# A helical minibinder against a RelE/StbE family toxin

Target, a bacterial addiction module toxin of the RelE/StbE family: MKVVWTEPARQDLRQIFEYIAEDSPKAASKLLSIIQERAVLLQDNPHMGRMGRVDGTRELVIAGTTYILPYRVKDNQIQILAVFHEARQWPETFELN

Starting binder, 74 residues: QEEESRSEEELREERLRLAKEALEAAVEILDEFKKRRRSGSDDDDDEDDRIKRRLYKKIFRKAMDAYIDLIFAQ

Folding the sequences together gives this model.
């Protein structure tokens, strides 16, 4: 089962990366690698994330960081919906079209 | 058609490897500029160092954009 990054999730990554890289390009590079490595684990374990706050979603907590990946399993794909900082207010719904 | 698809995948993997290597190289160089500024050892090269630092920040951003697009486009 393949991991697919939605455009909103890729936008979230770019914003987080640019914010961190302004102070530490090394920290930004490390974070991106950790997120990618953890997301790849979903390919073999689609349900390893906890049940999400938004109905029909799951959440993968990225160990060693403060970030969470909301995702859903649909159409034989693992669709990453966003990249959120754990202290951030969560939306009531995701755009799921 | 399949051979063309495999060649494209090989190109993508090569681009990913190169983007990661460029990113890591840029990080190392930018970290070196930070160490030099702390020591304050070269006042005569301030303009040259400033130009080089801006260049490597641009390279770093381009490498990271490529890395994100290649890893997360699938």
């Amino acid at each position: 089962m393949k991991v697919v990054w939605t455009e909103p999730a890729r936008q979230d990554l770019r914003q987080i990366f640019e914010y961190i890289a302004e102070d530490s390009p090394k920290a930004a590079s490390k974070l991106l690698s950790i997120i990618q490595e953890r997301a790849v684990l979903l390919q073999d374990n689609p349900h390893m994330g906890r049940m999400g706050r938004v109905d029909g979603t799951r959440e993968l907590v990225i160990a060693g960081t403060t970030y969470i990946l909301p995702y859903r399993v649909k159409d034989n794909q693992i669709q990453i919906l966003a990249v959120f900082h754990e202290a951030r207010q969560w939306p009531e719904t995701f755009e799921l079209n | 058609q399949e051979e063309e698809s495999r060649s494209e995948e090989e190109l993508r993997e090569e681009r990913l490897r190169l983007a990661k290597e460029a990113l890591e190289a840029a990080v190392e160089i930018l970290d070196e500029f930070k160490k030099r500024r702390r020591s304050g050892s070269d006042d005569d090269d301030d303009e040259d160092d400033r130009i080089k630092r801006r260049l490597y920040k641009k390279i770093f951003r381009k490498a990271m954009d490529a890395y994100i697009d290649l890893i997360f486009a699938q």

The target site spans Trp5 on a strand and helical stretches from Arg10 to Glu22 and from Pro25 to Gln43. The binder has two helices. All structures and outcomes here are computed predictions, and none comes from an experiment.

Each mutant is compared with the parent, the best design up to that point. The starting binder has no reliable predicted placement on the target.

## Helix 2 and the tail

The mutant F60N, M64S, F72Y ranks lower than the starting binder. All three swaps make helix 2 more polar, which may cost it hydrophobic packing surface, but neither design docks reliably enough to tell.

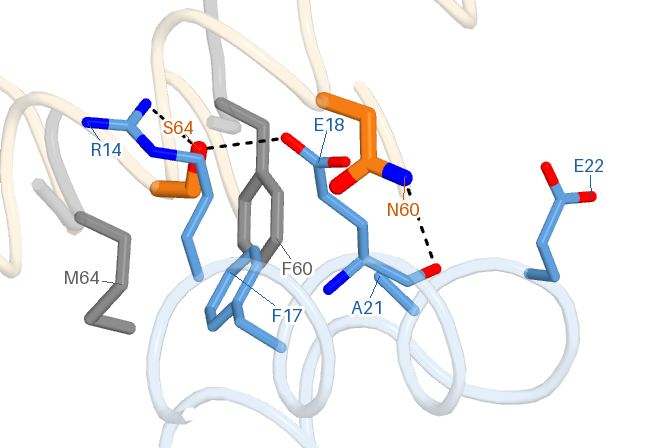
F60N and M64S near target Phe17, Glu18 and Ala21, with the old binder overlaid on the new pose, old side chains gray, new ones orange and target residues blue. Throughout, dashed lines are the polar contacts of just the one model drawn; the discussion ignores those that don't recur across predictions.

Q74V leaves the ranking about level. The binder's last residue trades an amide for a small hydrophobic branch, and the pose stays uncertain.

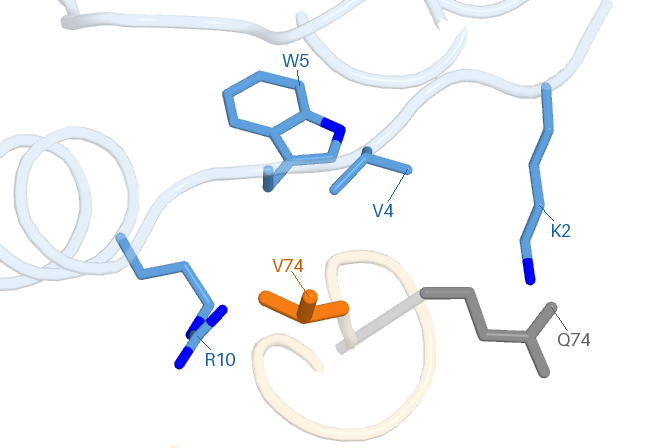
Q74V with target Lys2, Val4, Trp5 and Arg10.

D69E also makes little difference. It keeps the negative charge on helix 2 and lengthens its reach, without settling the pose.

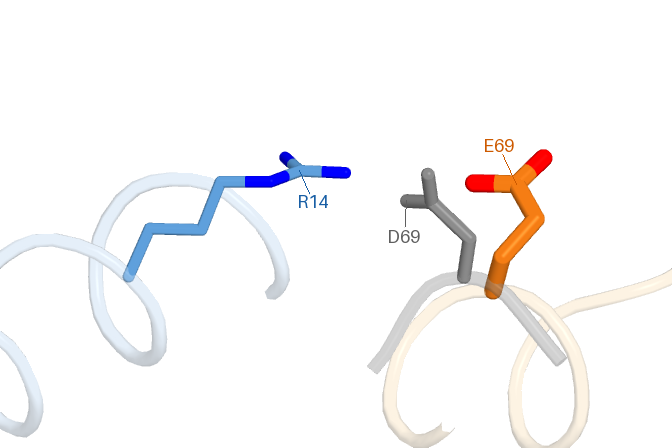
D69E with target Arg14.

Together, V27L, F60Y and M64H are predicted to diminish binding. Leucine adds bulk to helix 1 while the other swaps add polar groups to helix 2. No dependable contacts are available to explain the drop.

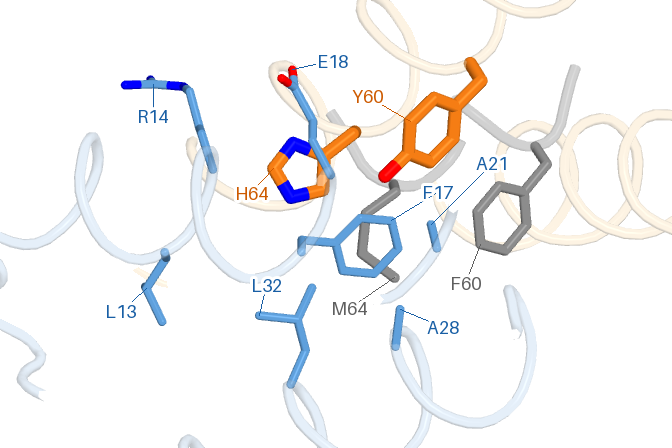
M64H and F60Y with target Phe17, Ala21, Ala28 and Leu32.

The mutant F60L, M64F, Y67R ranks lower too. It moves an aromatic ring one turn along helix 2 and replaces another with a charge. Docking remains unresolved, and so does the cause.

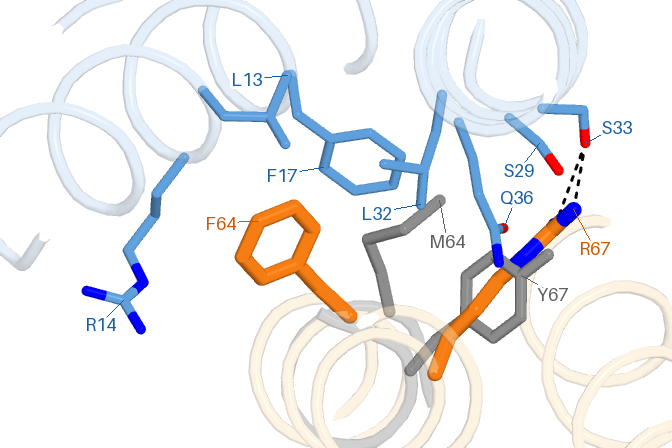
M64F and Y67R with target Phe17, Leu32 and Gln36.

A73F has no clear effect on predicted binding. An extra ring near the end of helix 2 does not anchor the binder.

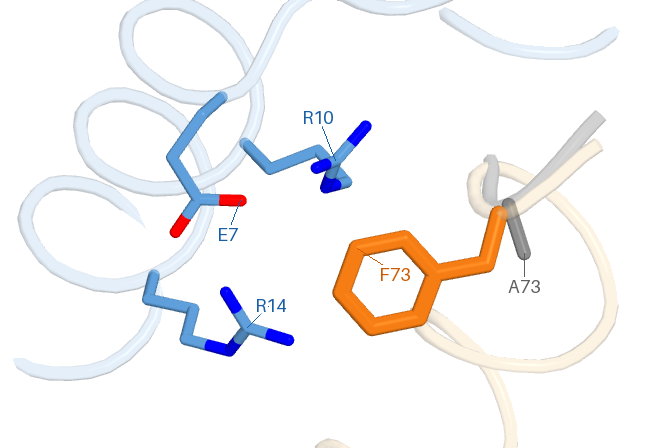
A73F with target Glu7, Arg10 and Arg14.

## Helix 1 and its neighbours on helix 2

With V27T, D69Q and I71V, the ranking holds roughly steady. The swaps add a hydroxyl, remove a charge and trim a hydrophobic side chain. The pose is still unsettled, and the starting binder remains the parent.

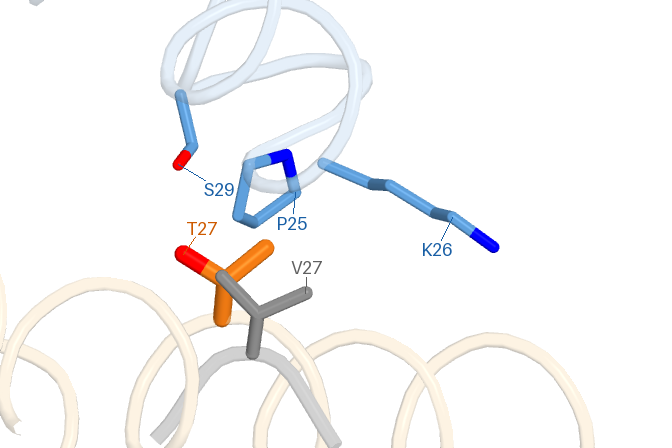
V27T with target Pro25, Lys26 and Ser29.

L23T ranks higher and becomes the parent. The binder now has a credible pose, with its Thr23 resting against target Ser29. A small polar side chain is a plausible neighbour for serine, although this contact hardly explains why the whole binder settles.

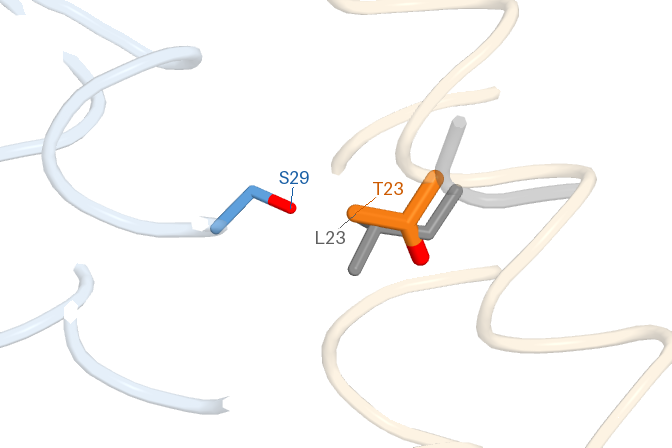
L23T with target Ser29.

## The hydrophobic face of helix 2

The mutant Y67K, I71E, F72I ranks far lower and loses the reliable pose. In the parent, binder Tyr67 lies on target Leu32, Ile71 on Leu32 and Gln36, and Phe72 on Trp5, Arg10 and Leu13. Adding charges to this greasy face while shrinking Phe72 probably undermines the packing, though the effects cannot be separated.

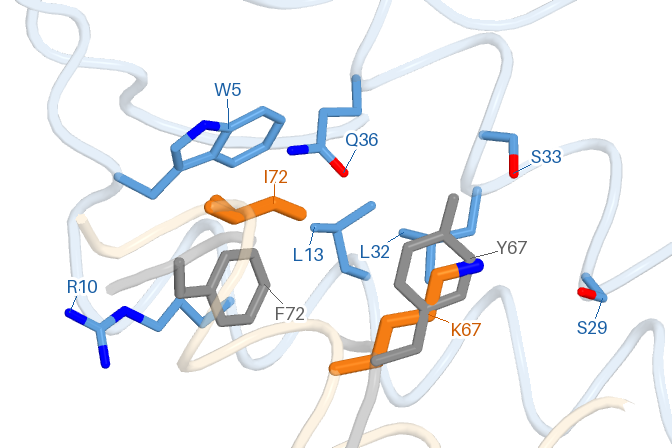
F72I and Y67K with target Trp5, Leu13, Leu32 and Gln36.

M64I, Y67L and D69L together are predicted to diminish binding, and the placement becomes uncertain. The parent's Met64 touches target Phe17, Ala21 and Ala28, its Tyr67 covers Leu32, and its Asp69 forms a salt bridge with Arg14. Leucine cannot make that bridge, and the other swaps reshape the packing surface, so extra hydrophobicity is apparently not enough.

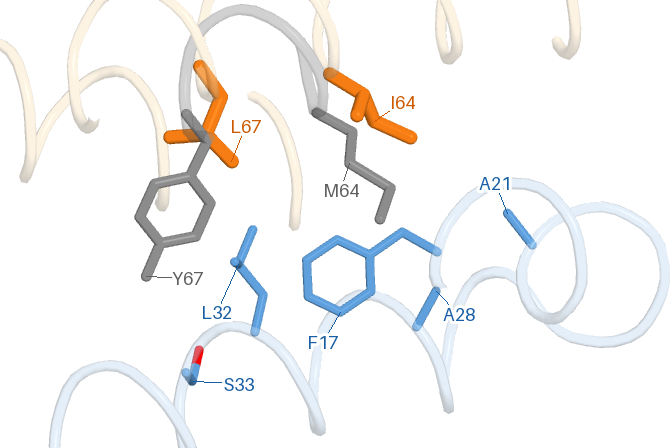
M64I and Y67L with target Phe17, Ala21, Ala28 and Leu32, with the mutant overlaid on the parent's pose.

The combination K20A, R61N, F72D ranks lower, with no trustworthy pose. In the parent, binder Lys20 only grazes target Ser33, and Arg61 only grazes Glu18. That makes F72D the likeliest cause, since it puts a small acid where a ring lay against target Trp5 and Leu13.

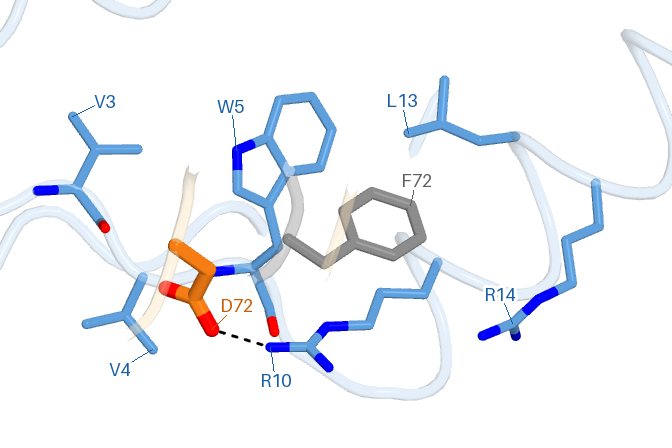
F72D with target Trp5, Arg10, Leu13 and Arg14.

Predicted binding also falls with K20F, R61K and I68V, and docking is again unreliable. The first two swaps alter light contacts, whereas the parent's Ile68 nestles among target Arg14, Phe17 and Leu32. Valine may underfill that space, but it is not tested alone.

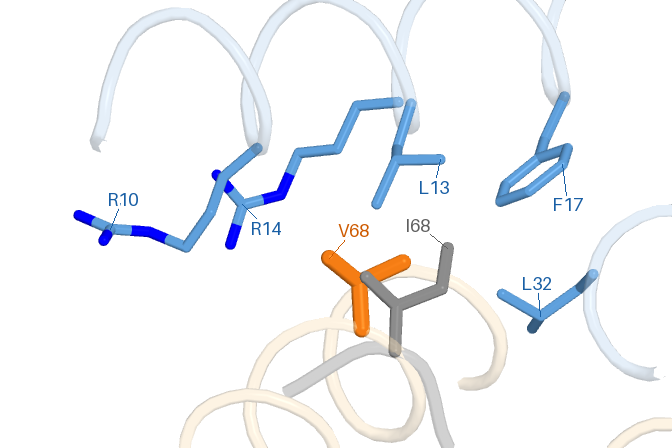
I68V with target Arg14, Phe17 and Leu32.

The mutant K20R, F60R, D69S ranks below the parent and has no firm placement. K20R keeps its charge, but F60R removes the ring lying on target Ala21 and Pro25, and D69S removes the acid paired with target Arg14. Either loss could matter.

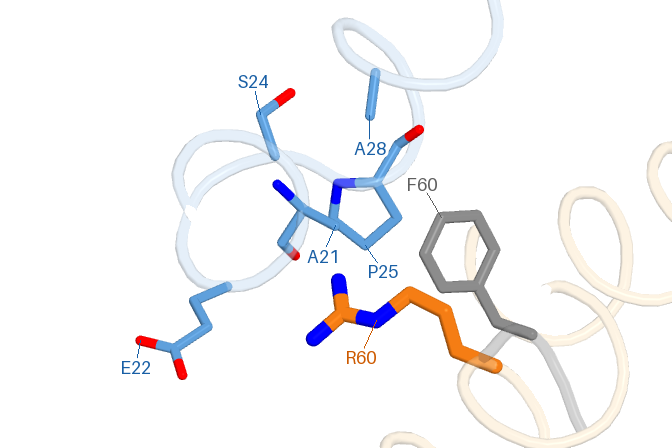
F60R with target Ala21, Pro25 and Ala28, with the mutant overlaid on the parent's pose.

## The helix 2 end and the central patch

A73E is predicted to boost binding and is carried forward. Neither alanine nor glutamate makes a steady contact with the target here, so the contacts do not explain the gain. An indirect effect of charge is possible.

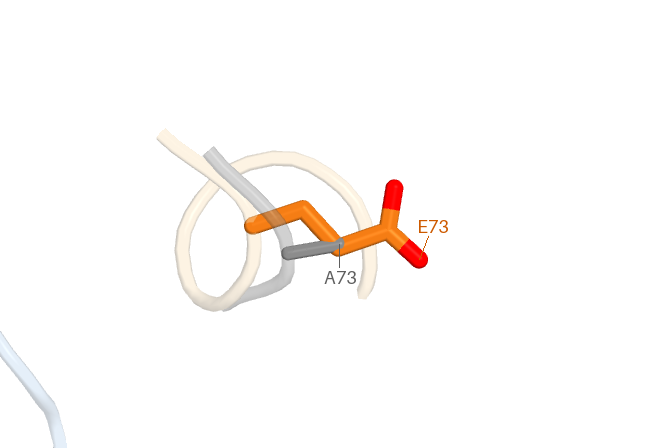
A73E, with no target residue close enough to be drawn.

The mutant E24Y, M64L, D69E ranks far lower and no longer docks reliably. In the parent, binder Glu24 brushes target Ser29, Met64 lies on Phe17 and Ala21, and Asp69 pairs with Arg14. D69E keeps the charge and was neutral earlier, albeit in a binder without a settled pose. Suspicion therefore leans toward the bulky tyrosine or the branched leucine.

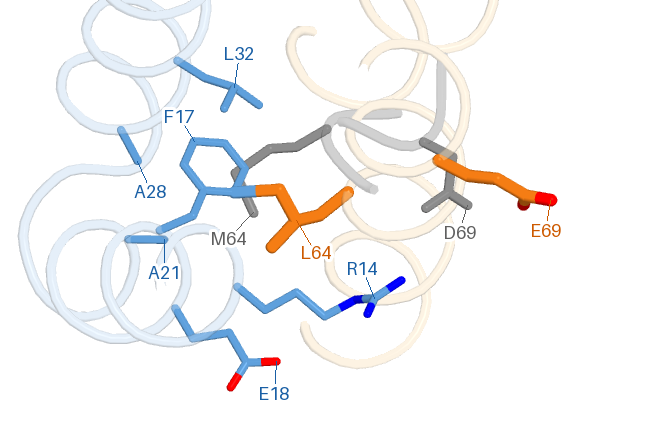
M64L and D69E with target Arg14, Phe17 and Ala21.

F72R alone ranks far lower. Binder Phe72 packs against target Trp5, Arg10 and Leu13. Arginine still touches Arg10 and makes a backbone-to-backbone hydrogen bond with Trp5, but it gives up the packing on Trp5 and Leu13 and brings two positive charges together.

The interface shifts as well. Binder Asp65 gains a salt bridge to target Arg14, and Ile68 reaches Arg10 and Leu13, while binder Leu16, Met64 and Ile71 lose target Gln36, Ala21 and Leu32, respectively. The new contacts apparently cannot make up for the lost ring and the likely repulsion.

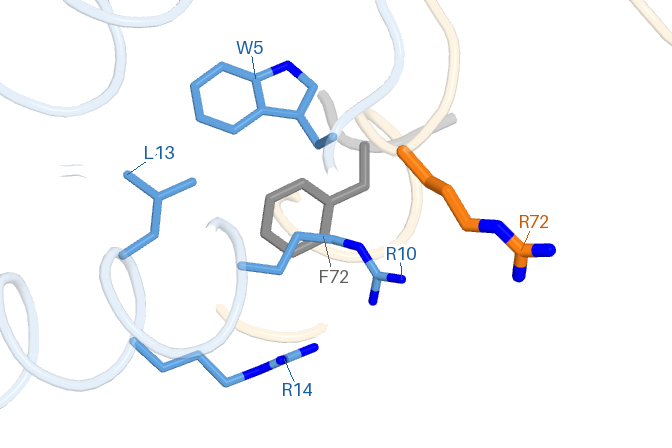
F72R with target Trp5, Arg10, Leu13 and Arg14.

The mutant E13K, T23L, M64G ranks higher and becomes the parent. Binder position 13 has no steady target contact before or after. Restored Leu23 rests on target Ser29 as threonine did, so threonine is not essential to the pose. Gly64 only skims target Phe17 and Leu32, where methionine packed on Phe17 and Ala21.

Binder Phe60 now reaches target Phe17, and Gln74 hydrogen-bonds to Gln36, although Asp65 comes near the like-charged Glu18. Removing the methionine side chain may let helix 2 seat differently, but no swap can be credited alone.

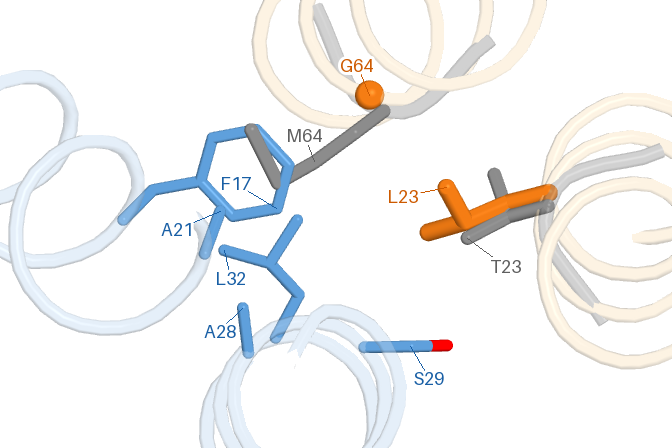
M64G and T23L with target Phe17, Ala21, Ser29 and Leu32.

## The Gln36 and Ser29 edges

I71L is predicted to diminish binding sharply. Binder Ile71 fits against target Trp5, Leu32 and Gln36, whereas leucine keeps only Gln36. Binder Leu16 and Tyr67 also lose their packing on Gln36, and Gln74 loses its hydrogen bond to it. A new hydrogen bond from binder Lys34 to the backbone of target Asp23 does not compensate. Since the two side chains are isomers, the position of the branch seems to be what matters.

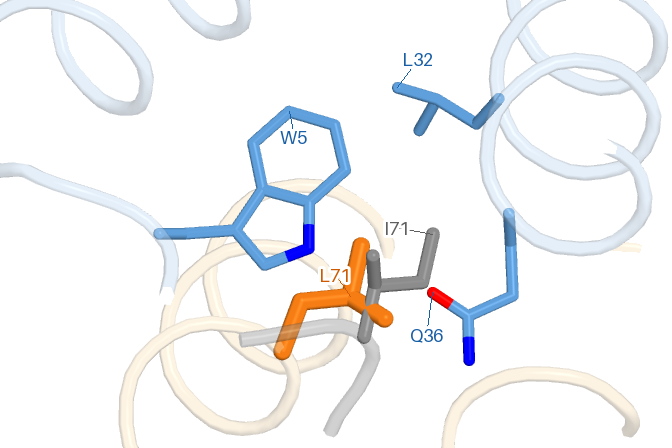
I71L with target Trp5, Leu32 and Gln36.

E14R, V27T and D69E together rank higher and are kept. Binder position 14 makes no steady target contact in either form, and Glu69 preserves the salt bridge to target Arg14. Val27 lay on target Pro25 and Lys26, while Thr27 lies on Lys26 and Ser29, a more polar setting that may suit its hydroxyl. Both V27T and D69E appeared earlier without a gain, so the benefit may depend on this parent or on E14R.

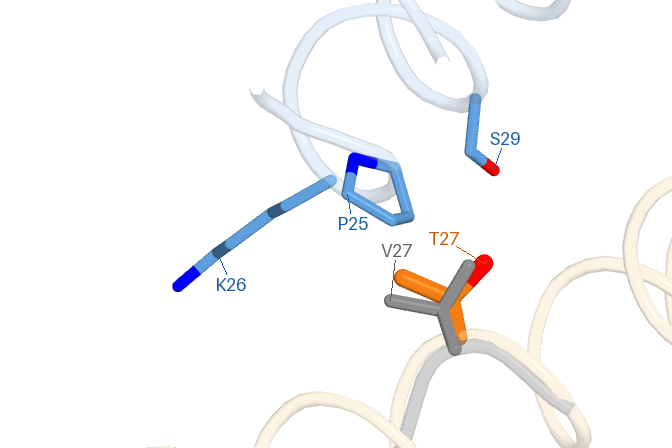
V27T with target Pro25, Lys26 and Ser29.

## The whole interface

This last mutant is the best design overall. It ranks far higher than the start and has a confident predicted interface, carrying E13K, E14R, V27T, M64G, D69E and A73E.

Final binder: QEEESRSEEELRKRRLRLAKEALEAATEILDEFKKRRRSGSDDDDDEDDRIKRRLYKKIFRKAGDAYIELIFEQ

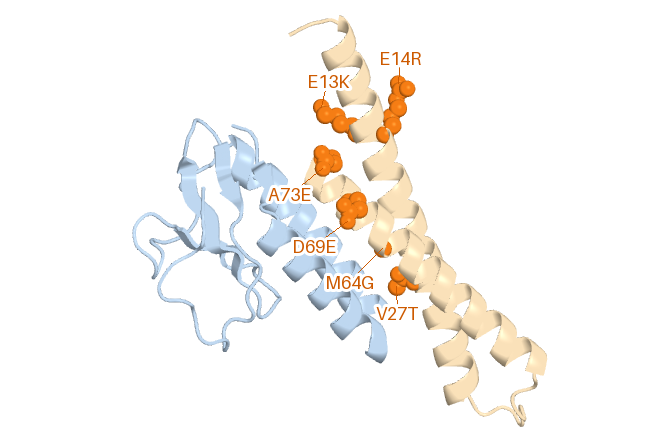
The final complex, with the target pale blue, the binder pale orange and side chains that differ from the start as orange spheres.

The predictions favor a hydrophobic face on binder helix 2. Single swaps give the clearest support for Phe72 against target Trp5, Arg10 and Leu13, and for Ile71 against Trp5 and Gln36. Combined swaps are consistent with keeping Ile68 against target Arg14, Phe17 and Leu32, Phe60 over Phe17, Ala21 and Pro25, and Tyr67 on Leu32 and Gln36. Position 64 tolerates glycine in the best design.

Around this face, the favored design pairs charges: an acid at binder position 69 with target Arg14, Arg61 with Glu18 and Glu22, and Lys20 with Glu37. Binder Tyr67 and Gln74 hydrogen-bond to target Gln36. Helix 1 adds packing through Leu16 on target Gln36, Leu23 and Thr27 on Ser29, and Leu30 on Pro25.

The predictions argue most strongly against arginine at binder position 72, beside target Arg10, and against leucine at 71. More tentatively, they disfavor charges on the hydrophobic face and loss of the acid facing target Arg14.